# A nanobody against a DUF4325 domain: reading an interface one mutation at a time

The target is a DUF4325 domain-containing protein from Methylacidimicrobium, and the binder is a nanobody, a single antibody domain that makes contact through three loops, CDR1, CDR2 and CDR3.

Target sequence: MTHEFFMKELFGCFLADGDQANAFRFNEVEAKTSLGSLIVFDFEGVTNMTESFSNALFGNLAEDHPFDLIDRVRFKNCSPLIRGFLVSAVSHGIERGKRLARSE

Starting nanobody sequence: QVQLVETGGGLVQAGGSLRLSCATSGFTSGLGISGWYRQAPGKERELVASITSVGRINYADSVKGRFTISRDNAKNTISLEMNSLKPDDTAVYYCNIELAIDYDKDNWGQGTQVTVSS

Structure prediction before any mutation:
Amino acid sequence: MTHEFFMKELFGCFLADGDQANAFRFNEVEAKTSLGSLIVFDFEGVTNMTESFSNALFGNLAEDHPFDLIDRVRFKNCSPLIRGFLVSAVSHGIERGKRLARSE
Amino acid sequence: QVQLVETGGGLVQAGGSLRLSCATSGFTSGLGISGWYRQAPGKERELVASITSVGRINYADSVKGRFTISRDNAKNTISLEMNSLKPDDTAVYYCNIELAIDYDKDNWGQGTQVTVSS
Repeated sequence: MTHEFFMKELFGCFLADGDQANAFRFNEVEAKTSLGSLIVFDFEGVTNMTESFSNALFGNLAEDHPFDLIDRVRFKNCSPLIRGFLVSAVSHGIERGKRLARSE
Repeated sequence: QVQLVETGGGLVQAGGSLRLSCATSGFTSGLGISGWYRQAPGKERELVASITSVGRINYADSVKGRFTISRDNAKNTISLEMNSLKPDDTAVYYCNIELAIDYDKDNWGQGTQVTVSS
């Protein structure tokens, strides 16, 4: 099953609220990936994003579920600015998850 | 825009070894799934090996134990070490990258021929 999330429709053209991002990650995204769903985030019309939003949703997803992210989460219609936030958040999240796994 | 160039193919006797290499350019994030596929005459292209940016590796059953995929991020290369080659491994081998960001980009090289003689 594929679920598409149209980020402009959900959060507007400026993705800024980290608390909204965190709640959405837990309530919608992780619930679906845990069932094996493919997730597609569509950024058409999104012009900017804060580090707090990108980390709360994409960084934490990458930290807690890096295999699910790479296997089942895809991102499309990203401007160069949005792409930069995504690459940074996901890469740092994966690295944080690796460090935590080693310390346990 | 990602560009892929395969090298290392050739003619080898059964039991021999080859190392395929895929040079990548324009691939800046490293986030996604990289793989080697092969296509023998009259057959569909099949996955041989894949490696994700988080280190998950998968092999086709027919090559497991004989082939090893690896990724060198510093050199932007994806390699396939092929040992104990069999005539059934004869095919054109293709490198592929699926990007998690900019989804719907299937990036393929031109392929390199591997021929295993008995």

Both chains are numbered sequentially from their first residue, so the nanobody numbers do not follow an antibody scheme. Everything here is computed: models generated the interfaces, and scoring those interfaces predicted the effect of each mutation. Nothing was measured.

The site on the target has two characters. One is a greasy helical surface, with F67, I70, L86, V87, V90 and I94, edged by the charged residues D71 and R83. The other is a strand, V73 to K76, that runs into a loop at N77 and C78.

In the starting model, CDR1 and CDR2 cover the helices. The binder's S29 touches V87, L31 touches V90, T52 touches I70, and V54 sits against F67, I70 and I94. R56 packs on F67 and forms a salt bridge with D71. CDR3 takes the strand: E98 pairs with R74, while A100, D102 and Y103 form backbone hydrogen bonds with F75. I101 reaches the greasy helices, and D102 also pairs with R83.

Each mutant below is compared with the template, meaning the best-ranked design up to that point.

## 1. L31I

L31 sits in CDR1. What happens when this leucine becomes isoleucine, an equally greasy side chain with a different branching?

Result: the mutant ranks better than the template, and I31 is carried forward. Residue 31 packs on the target's V90 before and after. Nearby, I101 now also touches V90, and D102 swaps its backbone hydrogen bond with F75 for a side-chain hydrogen bond to the backbone of N77, plus packing on C78. Isoleucine's shape may suit this greasy patch slightly differently, but the contacts do not settle why it ranks higher.

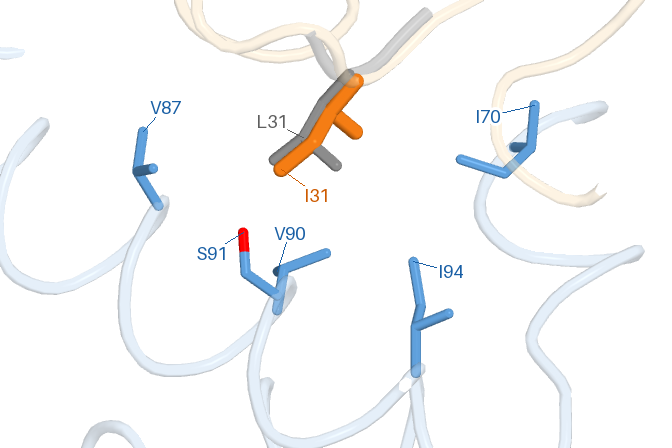
L31I in CDR1, with the old side chain in gray, the new one in orange and the target's I70, V87, V90, S91 and I94 in blue. Here and below, any dashes link polar atoms that lie close in one sampled model; the text follows the consensus of the predictions, so the two can differ.

## 2. R56L

R56 is in CDR2. Can an uncharged leucine stand in for this long, positively charged side chain?

Result: it ranks far worse, so R56 stays in the template. R56 lies on the target's F67 and forms a salt bridge with D71. Leucine cannot make that charge pair, yet the mutant has no reliable modelled interface, so the contacts cannot show how much of the drop comes from losing it.

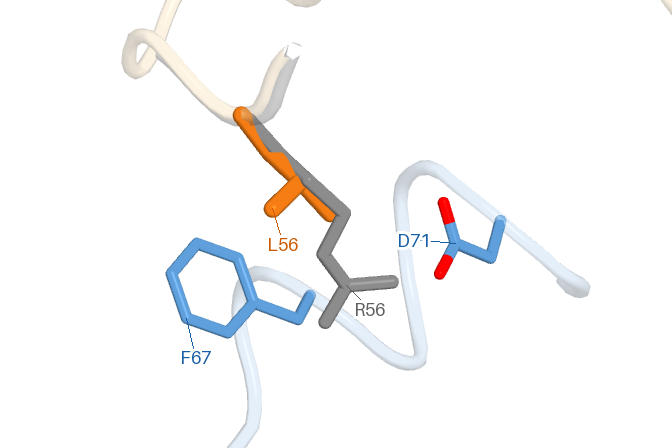
R56L laid onto the earlier design's pose, near the target's F67 and D71.

## 3. S53W

S53 is a small CDR2 residue. What does a large, aromatic tryptophan do in its place?

Result: the mutant ranks worse, and the template is unchanged. S53 has only a marginal contact with the target's I70, whereas W53 packs on I70, V90 and I94. Other contacts go missing: S29 leaves V87, V54 leaves I94, and I101 leaves V90. D102 regains its backbone hydrogen bond with F75 and packs on R83. The likely reading is that the bulky ring displaces neighbors that already covered this surface.

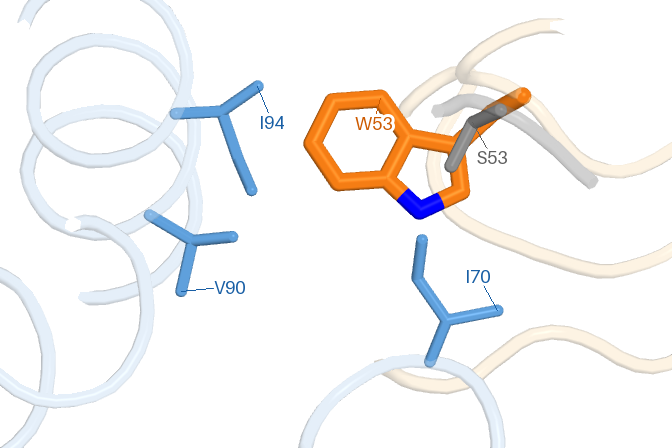
S53W in CDR2, with the target's I70, V90 and I94.

## 4. E98K

E98 stands in CDR3. What if its negative charge becomes the positive charge of lysine?

Result: this one ranks far worse, and E98 is kept. In the template, E98 forms a salt bridge with the target's R74. Lysine would set like charge against like, and repulsion probably contributes to the fall. The model offers no dependable interface for the mutant.

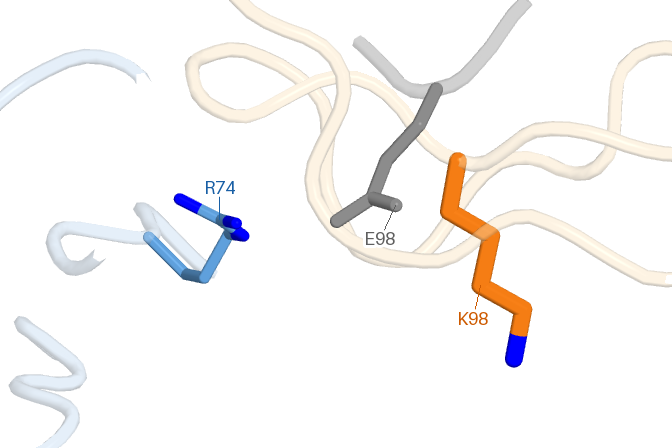
E98K in CDR3, with the target's R74.

## 5. E98R

Does arginine, the other long and positively charged side chain, behave any differently at E98?

Result: no, it also ranks far worse, and the template stands. Again the salt bridge with the target's R74 has no counterpart, and again no interface can be modelled with confidence. The same inference holds: two positive charges facing each other are a poor match.

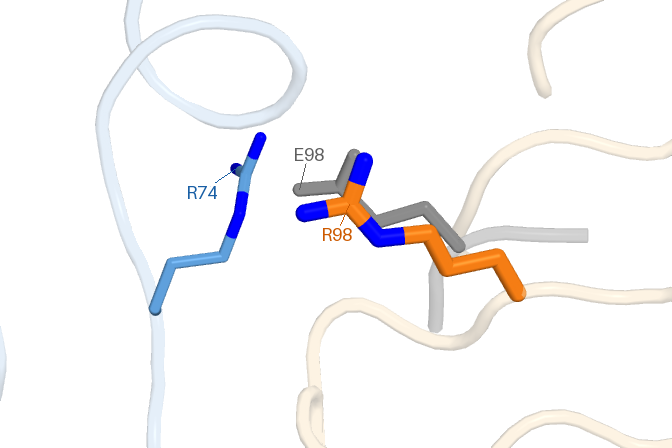
E98R in CDR3, with the target's R74.

## 6. G32I

G32, in CDR1, has no side chain at all. What follows from giving it a branched, greasy one?

Result: the mutant ranks far worse, and G32 remains. The glycine only grazes the target's I70, so little direct contact was at stake. No trustworthy interface emerges for I32. Isoleucine needs room that glycine does not, and a shortage of space is a plausible cause, though the model cannot show it.

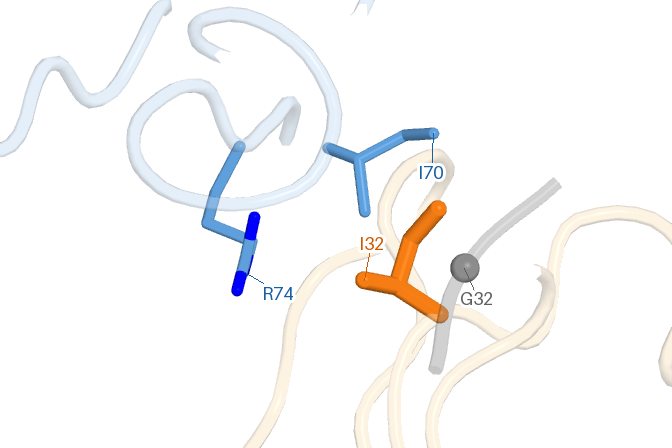
G32I in CDR1, with the target's I70 and R74.

## 7. D102N

D102 is in CDR3. Asparagine has nearly the same size and shape but no charge. Is that enough?

Result: it ranks worse, so D102 is retained. In the template, D102 pairs with the target's R83, packs on K76 and C78, and its side chain hydrogen-bonds to the backbone of N77. N102 keeps the N77 bond, adds one to the backbone of C78, and regains the backbone bond with F75, but the salt bridge is gone. S29 also leaves V87, and I101 leaves V90. Losing the negative charge beside R83 is the likeliest reason, since hydrogen bonding is well preserved.

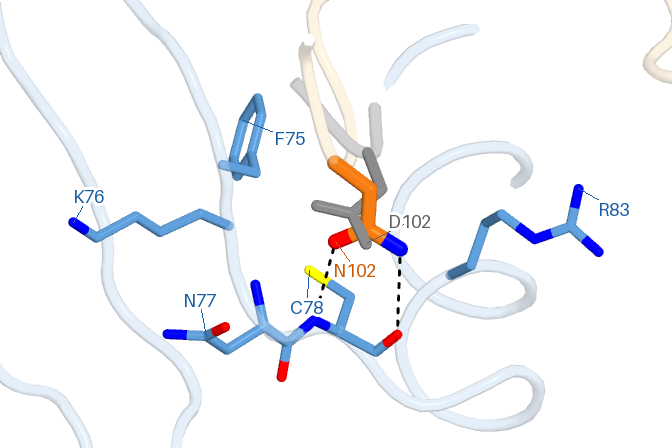
D102N in CDR3, with the target's F75, K76, N77, C78 and R83.

## 8. A100W

A100 is a small CDR3 residue beside the target's strand. What does tryptophan bring there?

Result: the mutant ranks worse, and the alanine stays. A100 contributes a backbone hydrogen bond with F75. W100 keeps that bond and packs on L69, F75 and V90, while R56 gains packing on D71. In exchange, V54 loses I94, and I101 loses both F75 and V87. The new bulk seems to come at the expense of greasy contacts made by neighboring residues.

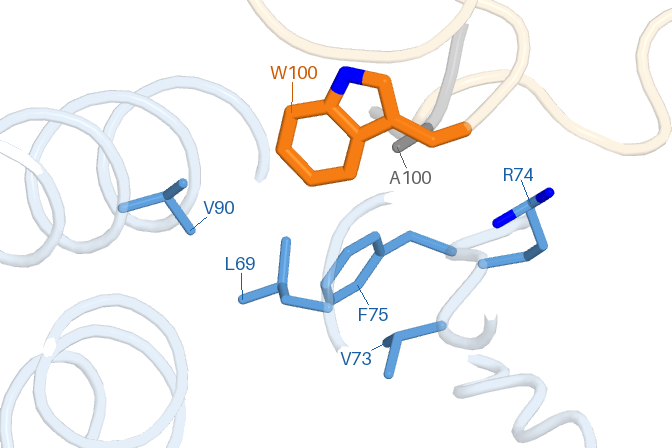
A100W in CDR3, with the target's L69, V73, R74, F75 and V90.

## 9. F27D

F27 is at the start of CDR1. What if this aromatic residue turns into a negatively charged aspartate?

Result: the mutant ranks worse, and F27 is kept. F27 hardly meets the target's R83, while D27 forms a salt bridge with it. I31 and I33 also gain packing on I70, and D102 regains its backbone bond with F75. Against that, S29 loses V87, and D102 loses N77 and C78. R83 already has D102 as a charge partner, so a second acid may add little.

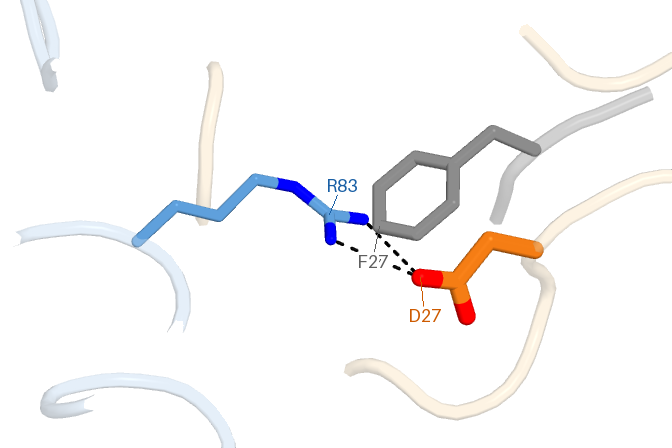
F27D in CDR1, with the target's R83.

## 10. T52N

T52 sits in CDR2. How does asparagine, slightly larger and more polar, compare with threonine?

Result: it ranks worse, and T52 remains in the template. Both residues pack on the target's I70. Around them, E98 gains packing on R74, and D102 regains its backbone bond with F75 and packs on R83, but S29 loses V87, V54 loses I94, and I101 loses V90. A polar amide is probably a less comfortable neighbor for greasy I70.

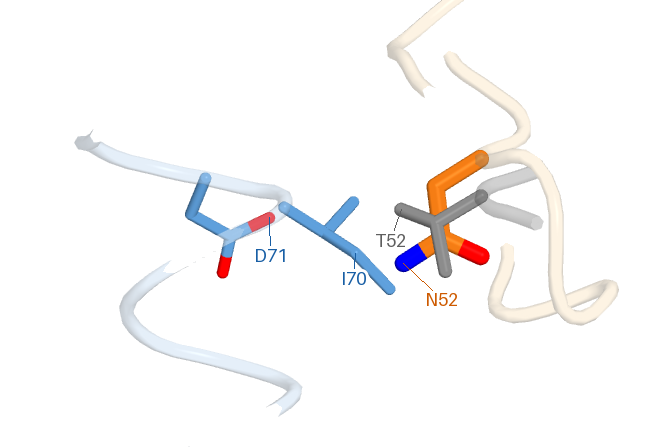
T52N in CDR2, with the target's I70 and D71.

## 11. D102S

Back to D102. Serine is shorter than aspartate and uncharged, though it can still hydrogen-bond. Will it do?

Result: the mutant ranks far worse, and D102 holds its place. Serine cannot form the salt bridge with the target's R83, and it has less reach toward K76, N77 and C78. With both charge and size reduced, a large drop is understandable, but no reliable interface is available to confirm the details.

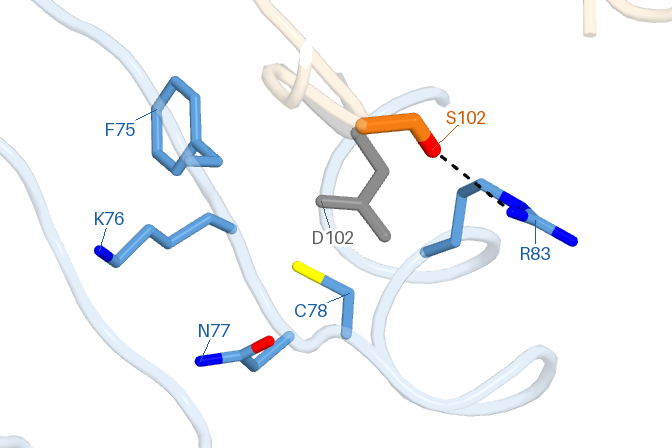
D102S in CDR3, with the target's F75, K76, N77, C78 and R83.

## 12. G30F

G30 is in CDR1, next to residue 31. What does a large aromatic side chain do here?

Result: the mutant ranks better, and F30 joins I31 in the template. Neither G30 nor F30 has a lasting contact with the target. Elsewhere, D102 trades its N77 and C78 contacts for a backbone hydrogen bond with F75 and packing on R83, and S29 leaves V87. Similar shifts accompany mutants that rank worse, so the contacts do not explain this gain.

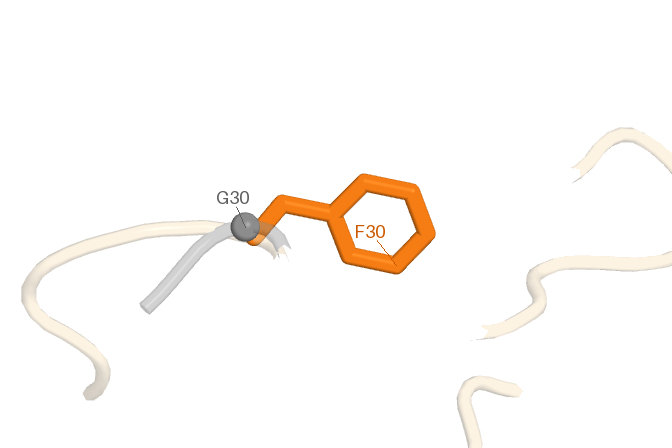
G30F in CDR1, where no target residue is close enough to be drawn.

## 13. T52S

With the template updated, T52 comes up again. What if threonine is trimmed to serine?

Result: the mutant ranks about level with the template, which is left as it is. The packing on the target's I70 shrinks to a light touch. V54 gains P66, R56 gains packing on D71, and A100 gains R74, while D102 no longer packs on R83. These small gains and losses may roughly cancel.

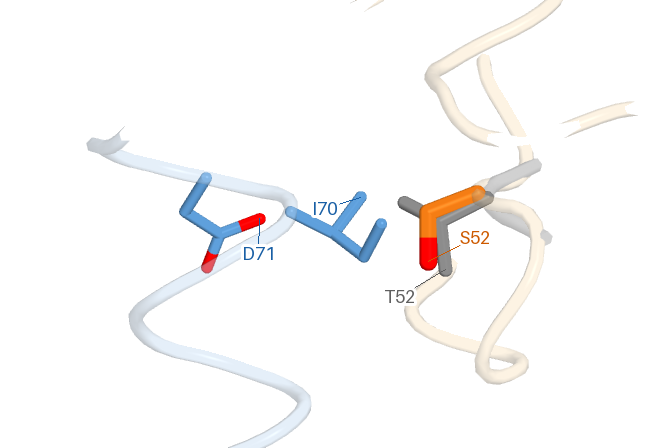
T52S in CDR2, with the target's I70 and D71.

## 14. A100E

The target's R74 lies near A100. Does a glutamate at this position profit from that positive charge?

Result: it ranks far worse, and A100 stays. On paper the contacts grow: E100 forms a salt bridge with R74, packs on L69, I70 and F75, and keeps the backbone bond with F75. One plausible reason is that a charged side chain sits poorly among those greasy residues, and R74 already has E98 as a partner.

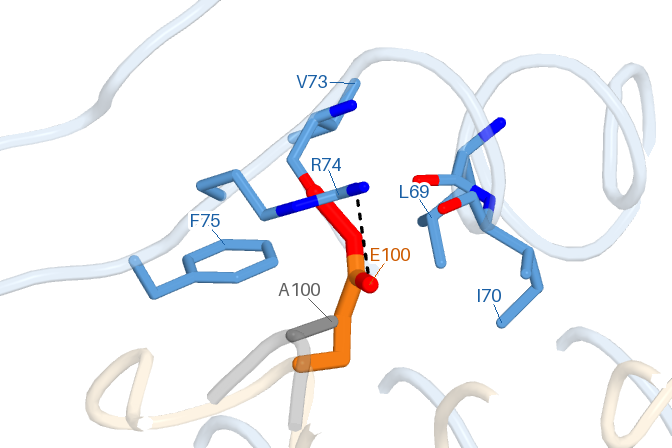
A100E in CDR3, with the target's L69, I70, V73, R74 and F75.

## 15. R56V

R56 returns as well. How does valine, short and greasy, fare in its place?

Result: the mutant ranks about the same, so the template keeps R56. V56 still packs on the target's F67 but gives up the salt bridge with D71. That charge pair therefore appears dispensable in this template. Why leucine ranked so much lower in the earlier one is not clear from the contacts.

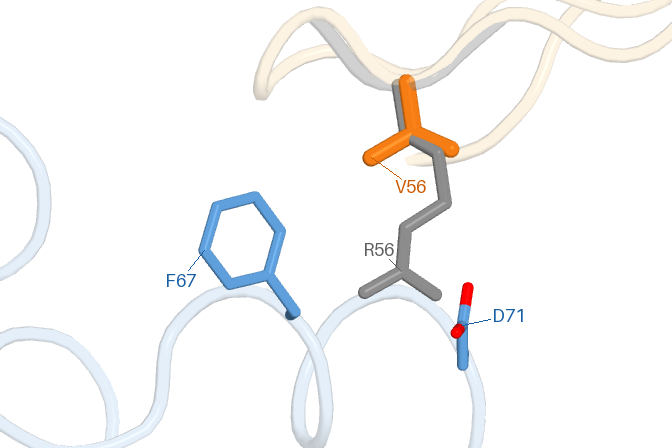
R56V in CDR2, with the target's F67 and D71.

## 16. I101R

I101 is the greasy residue in CDR3. Can a long, charged arginine occupy its position?

Result: it ranks far worse, and I101 is kept. The isoleucine packs on the target's F75, L86 and V87. Placing a positive charge among greasy side chains is likely to be costly, and R83 nearby is positive too. No interface is modelled with confidence.

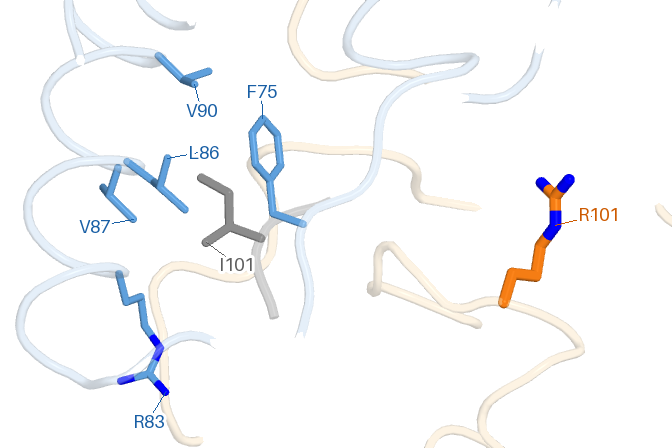
I101R laid onto the earlier design's pose, with the target's F75, R83, L86, V87 and V90.

## 17. I101L

Leucine keeps the greasy character of I101 and changes only its shape. Is that a neutral swap?

Result: the mutant ranks worse, and the template stays put. L101 still packs on the target's F75, L86 and V87, and its backbone gains a hydrogen bond to R83. Y103 also picks up V40. However, D102 loses its backbone bond with F75 and its packing on R83. The different branching may fit less well, with the disturbance showing next door.

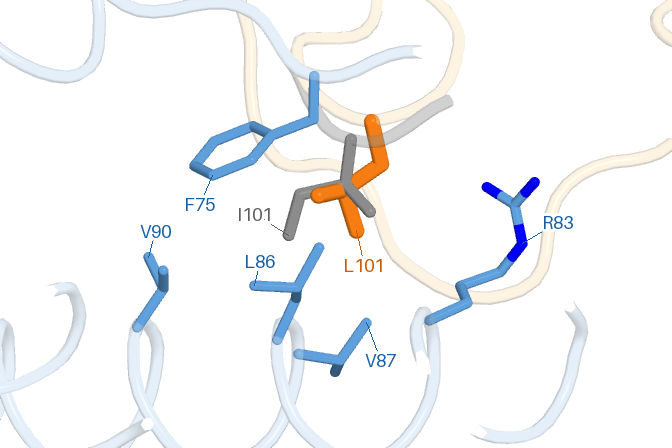
I101L in CDR3, with the target's F75, R83, L86, V87 and V90.

## The final design

The best design carries L31I/G30F, and it ranks far better than the start. Its modelled interface earns only moderate confidence.

Final nanobody sequence: QVQLVETGGGLVQAGGSLRLSCATSGFTSFIGISGWYRQAPGKERELVASITSVGRINYADSVKGRFTISRDNAKNTISLEMNSLKPDDTAVYYCNIELAIDYDKDNWGQGTQVTVSS

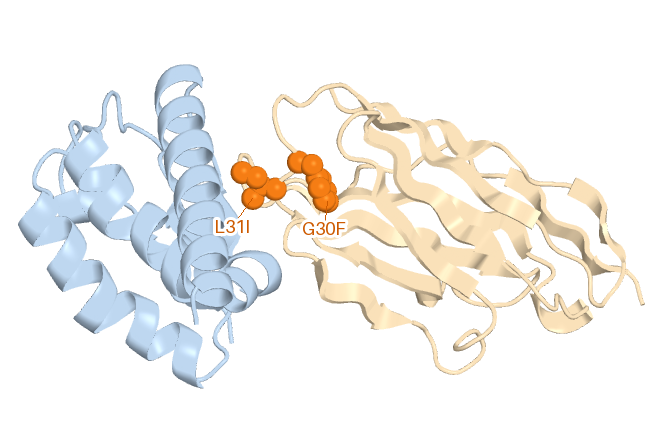
The whole final complex, with the target in pale blue, the binder in pale orange and the side chains that differ from the start as orange spheres.

## What this target wants from a binder

The predictions favor a greasy surface over the target's helices, flanked by well-placed charges. At position 101 they favor isoleucine against F75, L86 and V87; leucine ranks worse and arginine far worse. Isoleucine also ranks above leucine at 31, near V87 and V90. V54 covers F67, I70 and I94 throughout the final model, but no mutation tests it directly.

Charge matters most clearly in CDR3. Position 98 favors an acid facing R74, and both positive replacements rank far worse, though no neutral one is tried. Position 102 favors aspartate, which pairs with R83; asparagine and serine both fall short. Extra acids are no shortcut: those at 27 and 100 each gain a salt bridge and still rank lower.

Small residues suit several places. Alanine is favored at 100, beside the strand, glycine at 32 and serine at 53, where the bulkier replacements tried all rank lower. At 52, threonine and serine are about equal, and asparagine is worse. Position 56 accepts arginine or valine, while leucine fails in an earlier template for reasons that remain open.

Phenylalanine at 30 helps without a steady contact, a reminder that a contact list does not capture everything behind a ranking. The broader advice is to keep the greasy core and the two CDR3 acids, avoid bulk where the loops run close to the target, and not to assume that more contacts mean a better design.